Student: A tryptophan on a strand near the N-terminus stands out at this site. It belongs to the target, a 2Fe-2S ferredoxin-type domain-containing protein from Paraferrimonas.

The target sequence is: MSWIYLKNHKPIFYADDNRTLLETLEDNKVESYSECRNGYCGTCRIKLVNGEVSYPDEPLSHVESDECLPCCCYPVGDVEVNIE

The binder, a nanobody, starts as: EVQLVESGGGLVEAGGSLRLSCVASGLTSSIYSMAWFRQVPGQEREFVSHIRLSDGRTYYADSVKGRFTISRDNAKNAMYLQMNELKPDDTAVYYCAADVVYGSNYRRREFEDFWGQGTQVTVSS

Backbone model:
């Protein structure tokens, strides 16, 4: 079980229900961006301020250690992300 | 239905301390988590701190970590924010928020959030 923290939104409870980080953000009405939704284009890229994520499939786009691709990753424990 | 009332705001010199209180009433047994937010006019509400009622774990925005402490007194249905080493940048209206969850299954739970009216904190230099 995980919590997702944001700068300008209430914390979001993540129930480990096999939804991606992007799907979870969308379900909670957080404004987010995506084109491919499979890690190809990197459009969904956001800052990973704290915590870790996992990628069941390695993304095609390069991902820095302070970034994540919500469309294809899952929180590992509690995370903080920043969507500017 | 949950009602939240903040108190404890005021004017304080830089380096000083304040303790904010948030008292919850109504159907408080459904509260799953509580948080403090703050807002400066013309800016979006900013997350300050969070407390999970299930296990008591806390989380803090980097800007307040080490200076602010969130806590809860379940017997009083109250949440507190102890603010130490206050800076002028901490000046804002502080809001208490509560997340309420209905239902027994996390995947099918309905969530609702409630907010207090806010309490002004002003830190002079």
């Amino acid at each position: 079980m995980s919590w997702i923290y944001l700068k300008n939104h209430k914390p979001i409870f993540y129930a480990d229900d096999n939804r991606t980080l992007l799907e979870t953000l969308e379900d909670n009405k957080v404004e987010s961006y995506s084109e491919c939704r499979n890690g190809y284009c990197g459009t969904c890229r956001i800052k990973l301020v704290n915590g870790e994520v996992s990628y069941p499939d390695e993304p095609l786009s390069h991902v820095e250690s302070d970034e994540c691709l919500p469309c294809c990753c899952y929180p590992v424990g509690d995370v903080e992300v920043n969507i500017e | 239905e949950v009602q939240l009332v903040e108190s404890g705001g005021g004017l304080v010199e830089a380096g000083g301390s304040l303790r904010l209180s948030c008292v919850a009433s109504g159907l408080t047994s459904s509260i799953y988590s509580m948080a403090w937010f703050r807002q400066v006019p013309g800016q979006e509400r900013e997350f300050v701190s969070h407390i999970r009622l299930s296990d008591g774990r806390t989380y803090y925005a980097d800007s307040v970590k080490g200076r602010f402490t969130i806590s809860r007194d379940n017997a009083k249905n109250a949440m507190y924010l102890q603010m130490n080493e206050l800076k002028p940048d901490d000046t804002a209206v502080y809001y208490c928020a509560a997340d309420v969850v209905y239902g027994s299954n996390y995947r099918r739970r309905e969530f609702e959030d409630f907010w207090g009216q806010g309490t002004q904190v002003t830190v002079s230099s």

How should I read the outcomes?

Tutor: Every verdict on binding comes from a computed assessment of a modelled structure, and nothing is measured. Numbering runs sequentially along each chain, not by an antibody scheme. Substitutions are always in the binder, and each candidate is compared with the baseline, the best design so far.

Student: What does Asp99→Trp in CDR3 do?

Tutor: It is predicted to destabilize the complex greatly. Asp99 forms a salt bridge with target Lys10. Tryptophan removes the charge and adds bulk, either of which could explain why no reliable binding arrangement emerges.

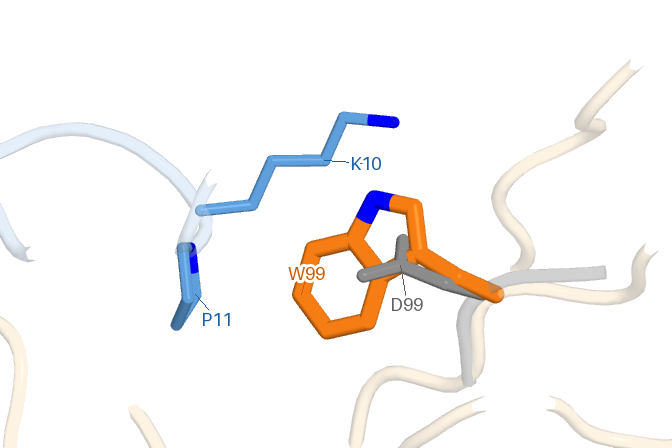
Asp99→Trp beside target Lys10 and Pro11, with the old side chain gray, the new one orange and target residues blue. Dashes in these pictures mark polar contacts in a single prediction; the description keeps to bonds found in a majority of the models.

Student: And Tyr59→Lys in CDR2?

Tutor: Affinity is expected to fall sharply. Tyr59 rests against target Tyr5 and Glu80 and hydrogen-bonds to target Asn50 and Glu80. Lysine might seem a natural partner for that glutamate, yet this candidate cannot be placed with confidence.

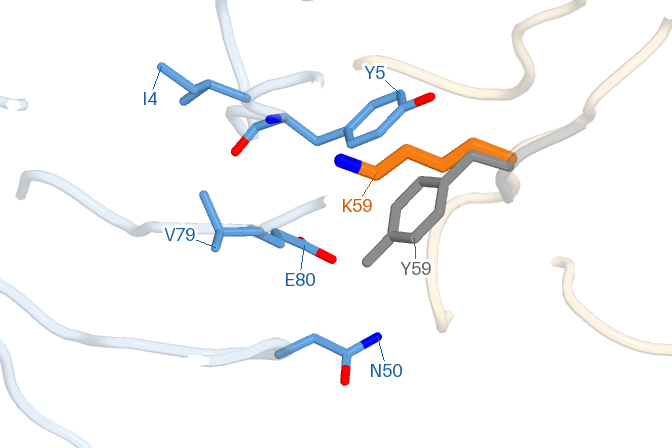
Tyr59→Lys near target Tyr5, Asn50 and Glu80.

Student: What about Tyr59→Arg with Asp113→Tyr in CDR3?

Tutor: The pair is predicted to diminish binding severely. It replaces both that tyrosine and an aspartate touching target Lys10, leaving no dependable pose. Their effects cannot be separated.

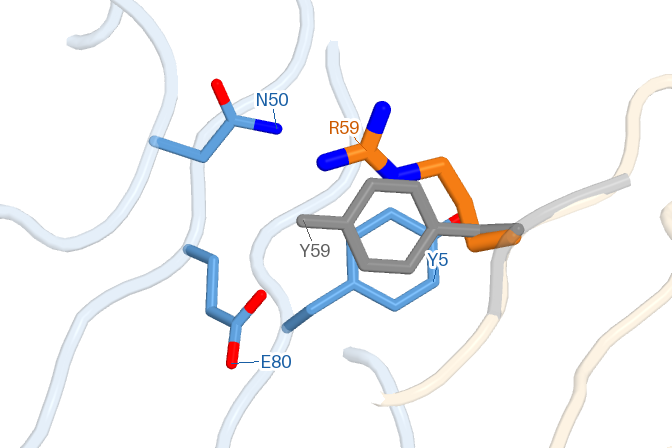
Tyr59→Arg near target Tyr5, Asn50 and Glu80.

Student: How does Tyr59→Gln fare?

Tutor: It is predicted to boost binding, and it becomes the baseline. Glutamine lies against target Tyr5 and Pro11 and hydrogen-bonds to the backbone of target Leu6, a role that suits a neutral amide. The binder also shifts: its framework Phe47 gains contact with target Asn8, His9 and Lys10, while its Phe37 leaves His9 and its Glu44 and Arg45 leave Asn8. The benefit may come from this whole rearrangement.

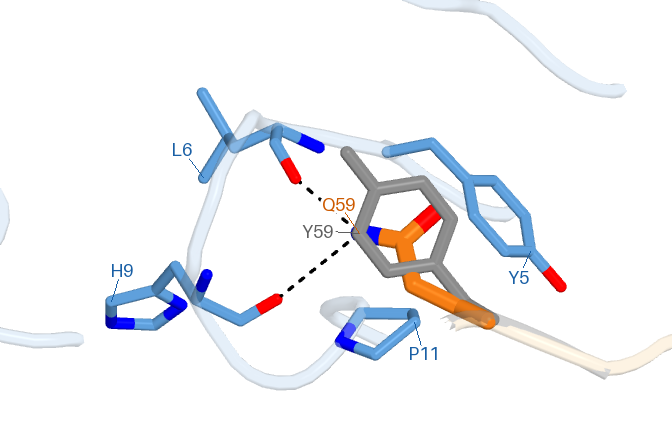
Tyr59→Gln with target Tyr5, Leu6, His9 and Pro11.

Student: From there, what of Thr28→Ile in CDR1 plus Asp99→Phe?

Tutor: A large reduction in affinity is expected. Thr28 has no consistent target contact, whereas Asp99 supplies the bridge to target Lys10. With both replaced, the binder's placement is uncertain.

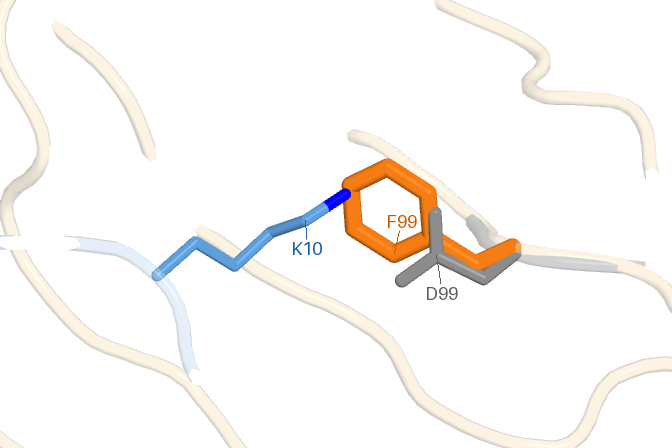
Asp99→Phe beside target Lys10.

Student: And Asp99→Phe alone?

Tutor: It too is predicted to destabilize the complex greatly, again without a trustworthy pose. Trading the salt-bridging carboxylate for a phenyl ring is therefore enough, with no change at position 28.

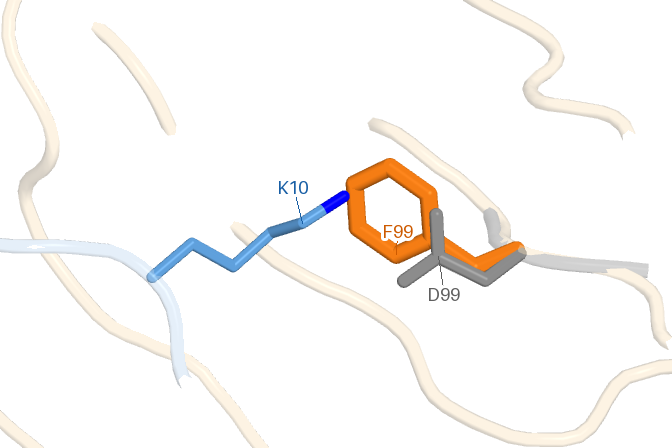
The single substitution Asp99→Phe beside target Lys10.

Student: What happens with Ala35→Phe in CDR1 and Asp99→Leu?

Tutor: Predicted binding diminishes steeply. Ala35 only grazes target Lys10, so phenylalanine might crowd the lysine just as leucine removes its charge partner. Without a reliable structure, that remains an inference.

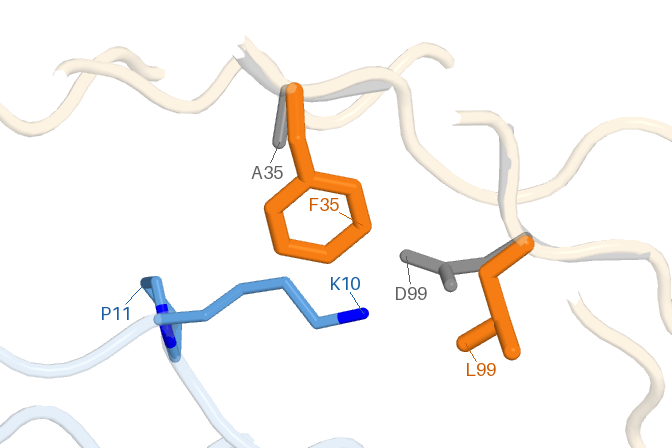
Asp99→Leu and Ala35→Phe near target Lys10 and Pro11.

Student: How about Arg52→Ala in CDR2 with Asp99→Gly?

Tutor: This candidate is expected to reduce affinity drastically. Arg52 lies against target Trp3 and forms a salt bridge with target Asp78. The small replacements can make neither that bridge nor the one to Lys10, and no convincing pose remains. Each one's share is unknown.

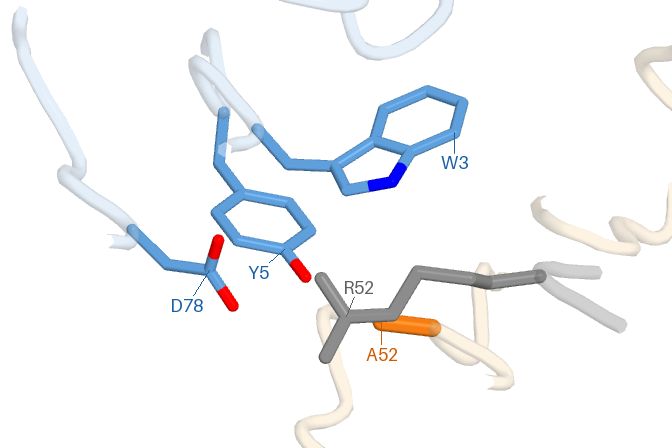
Arg52→Ala with target Trp3, Tyr5 and Asp78.

Student: What does Gln59→Asp give?

Tutor: It is predicted to destabilize the complex severely, with no clear docking position. Aspartate is shorter and lacks the amide that bonds to target Leu6. Taken with lysine's result, this suggests that position 59 tolerates either charge poorly.

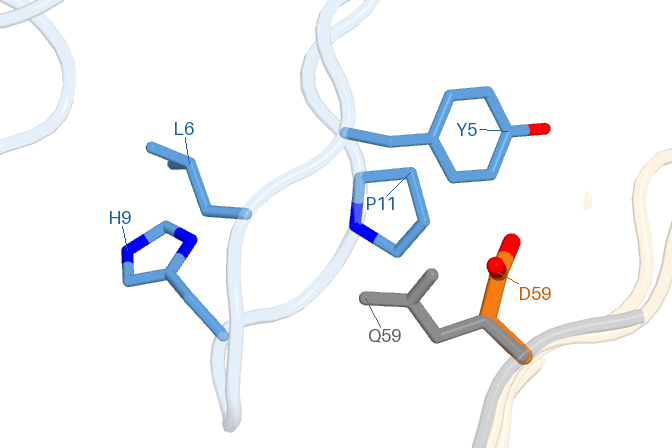
Gln59→Asp near target Tyr5, Leu6, His9 and Pro11.

Student: And Arg57→Val in CDR2?

Tutor: Predicted binding is essentially unchanged, so the baseline stays. Arg57 contacts target Tyr5 and bridges to target Asp78, while valine merely brushes Tyr5. Binder Arg52 gains a hydrogen bond to that tyrosine and binder Asp62 meets target Lys7, but binder Ser33 leaves target Trp3 and Gln59 loses its bond to the target backbone. The gains may offset the losses.

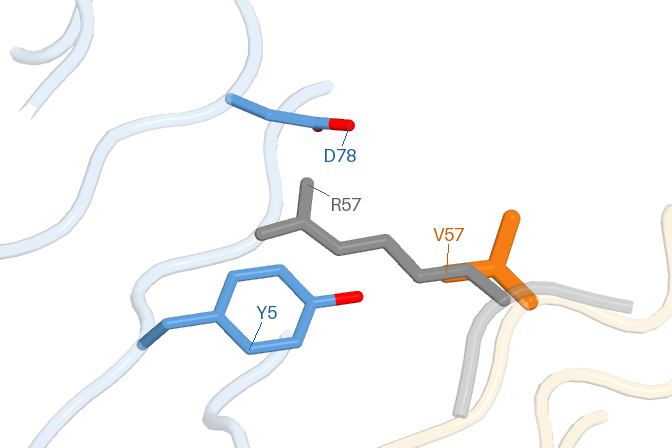
Arg57→Val with target Tyr5 and Asp78.

Student: What about Arg52→Met?

Tutor: That is predicted to diminish binding greatly, and the pose becomes unreliable. Methionine could in principle cover target Trp3, but it cannot pair with target Asp78, so arginine's charged, flat tip probably matters.

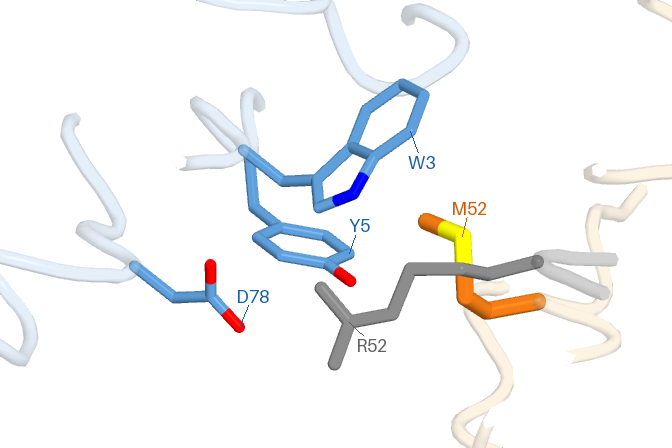
Arg52→Met with target Trp3, Tyr5 and Asp78.

Student: And Arg52→Trp together with Arg57→Ile?

Tutor: Expected affinity is much reduced. Both arginines that pair with target Asp78 disappear, and no credible arrangement is found. Hydrophobic side chains apparently cannot compensate, even near target Trp3 and Tyr5.

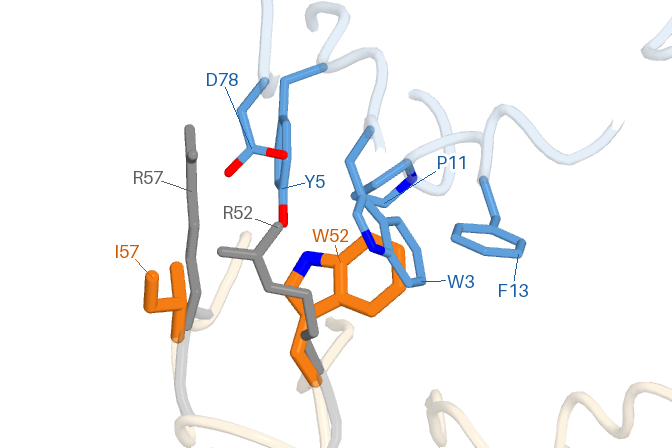
Arg52→Trp and Arg57→Ile near target Trp3, Tyr5 and Asp78.

Student: What do Arg109→Tyr and Phe111→Val do in CDR3?

Tutor: Together they are predicted to stabilize the complex, and both join Gln59 in the baseline. Arg109 scarcely reaches target Ala15, whereas tyrosine nestles against target Met1, Phe13 and Ala15 and makes a main-chain hydrogen bond with Ala15. At position 111, valine keeps the contact with Phe13 but gives up Ala15.

Elsewhere, binder Tyr32 meets target Met1, binder Val101 meets target Phe13, and binder Arg107 bonds backbone to backbone with target Asp17. The smaller valine may make room for tyrosine on this hydrophobic patch, but neither substitution can take sole credit.

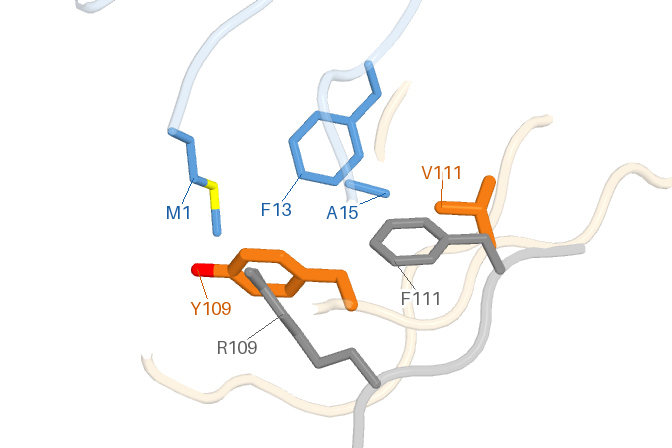
Arg109→Tyr and Phe111→Val with target Met1, Phe13 and Ala15.

Student: How does Tyr109→Leu compare?

Tutor: It is expected to reduce affinity. Leucine retains target Phe13 but loses Met1 and Ala15, including the backbone bond. The broader aromatic ring seems to span the patch better.

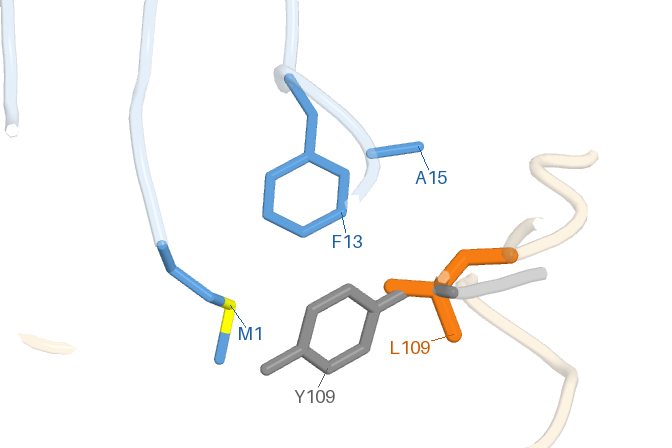
Tyr109→Leu with target Met1, Phe13 and Ala15.

Student: And next door, Arg108→Leu?

Tutor: Binding is predicted to diminish. Both side chains touch target Asp16, so the contacts do not explain it, though positive charge near that acid might help.

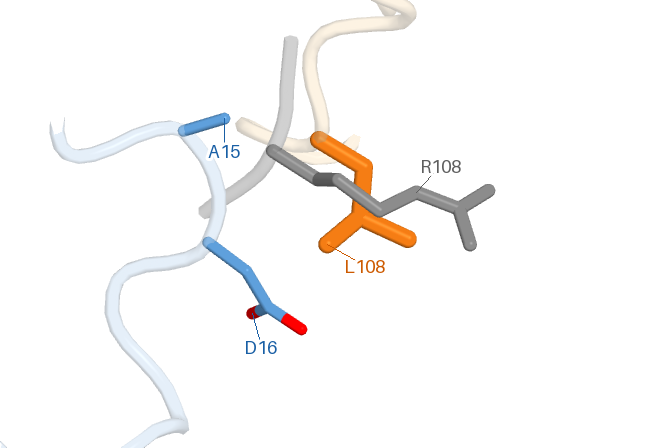
Arg108→Leu near target Ala15 and Asp16.

Student: What about Arg57→Asn with Gln59→Tyr?

Tutor: The combination is predicted to destabilize the complex greatly. Asparagine loses the bridge to target Asp78 and hardly reaches target Tyr5, although binder Arg52 gains a hydrogen bond to that ring. Tyr59 keeps glutamine's contacts and adds packing against target Leu6. Meanwhile, binder Arg107 loses its packing, salt bridge and backbone bond with target Asp17. That loss may contribute, but it cannot be traced to either substitution alone.

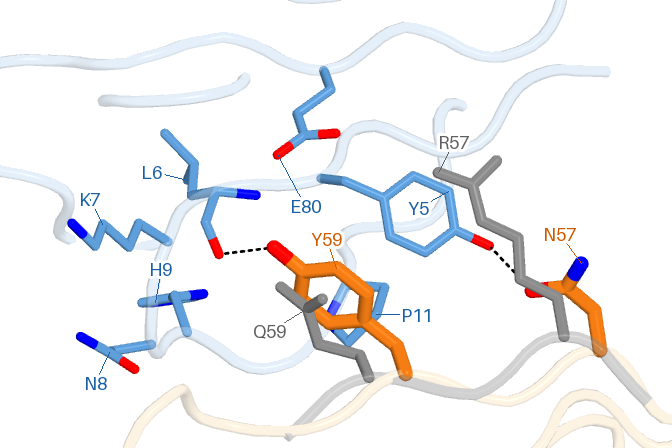
Gln59→Tyr and Arg57→Asn near target Tyr5, Leu6 and Pro11.

Student: What does Tyr32→Val do in CDR1?

Tutor: Expected affinity stays about level, and the baseline keeps its tyrosine. Valine exchanges contact with target Met1 and Phe13 for target Trp3, while binder Arg57 loses its bridge to target Asp78. One hydrophobic contact may stand in for another.

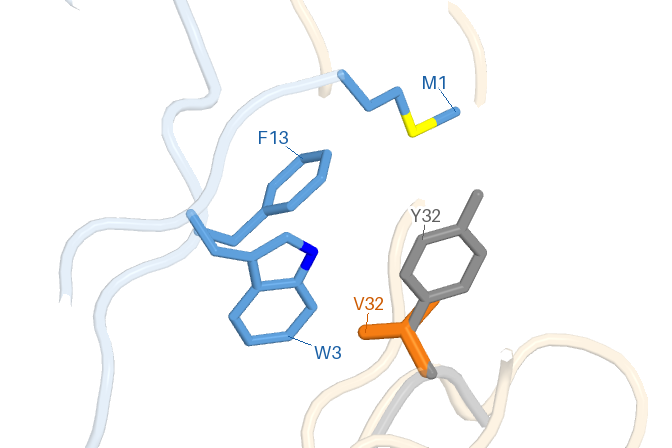
Tyr32→Val with target Met1, Trp3 and Phe13.

Student: Which design is best overall?

Tutor: The one carrying Tyr59→Gln, Arg109→Tyr and Phe111→Val. These are expected to enhance affinity greatly over the start, though confidence in the modelled interface is moderate.

Its sequence is: EVQLVESGGGLVEAGGSLRLSCVASGLTSSIYSMAWFRQVPGQEREFVSHIRLSDGRTQYADSVKGRFTISRDNAKNAMYLQMNELKPDDTAVYYCAADVVYGSNYRRYEVEDFWGQGTQVTVSS

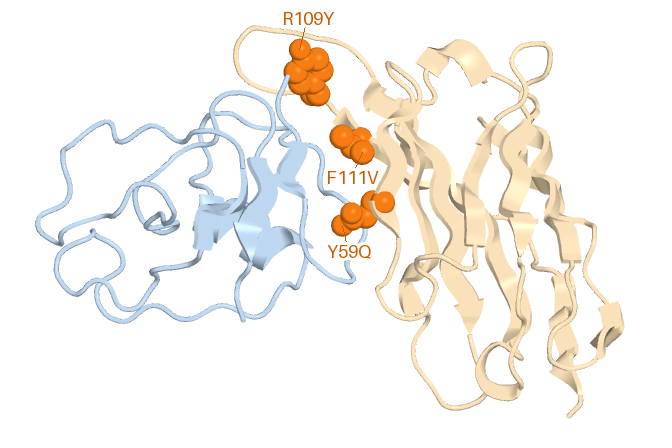
The whole final complex, with the target pale blue, the binder pale orange and side chains differing from the start as orange spheres.

Student: So what does this target want from a binder?

Tutor: The predictions favor two charged anchors: binder Asp99 for target Lys10, and binder Arg52 for target Asp78 and Trp3. They prefer neutral glutamine at position 59, reaching the backbone of target Leu6. In CDR3 they favor Tyr109, accompanied by Val111, across target Met1, Phe13 and Ala15, with binder Arg107 and Arg108 facing target Asp17 and Asp16.

Binder positions 32 and 57 each accept valine with little predicted change. The predictions argue against hydrophobic replacements for either anchor, a charge at position 59, leucine at 108 or 109, and pairing Asn57 with Tyr59.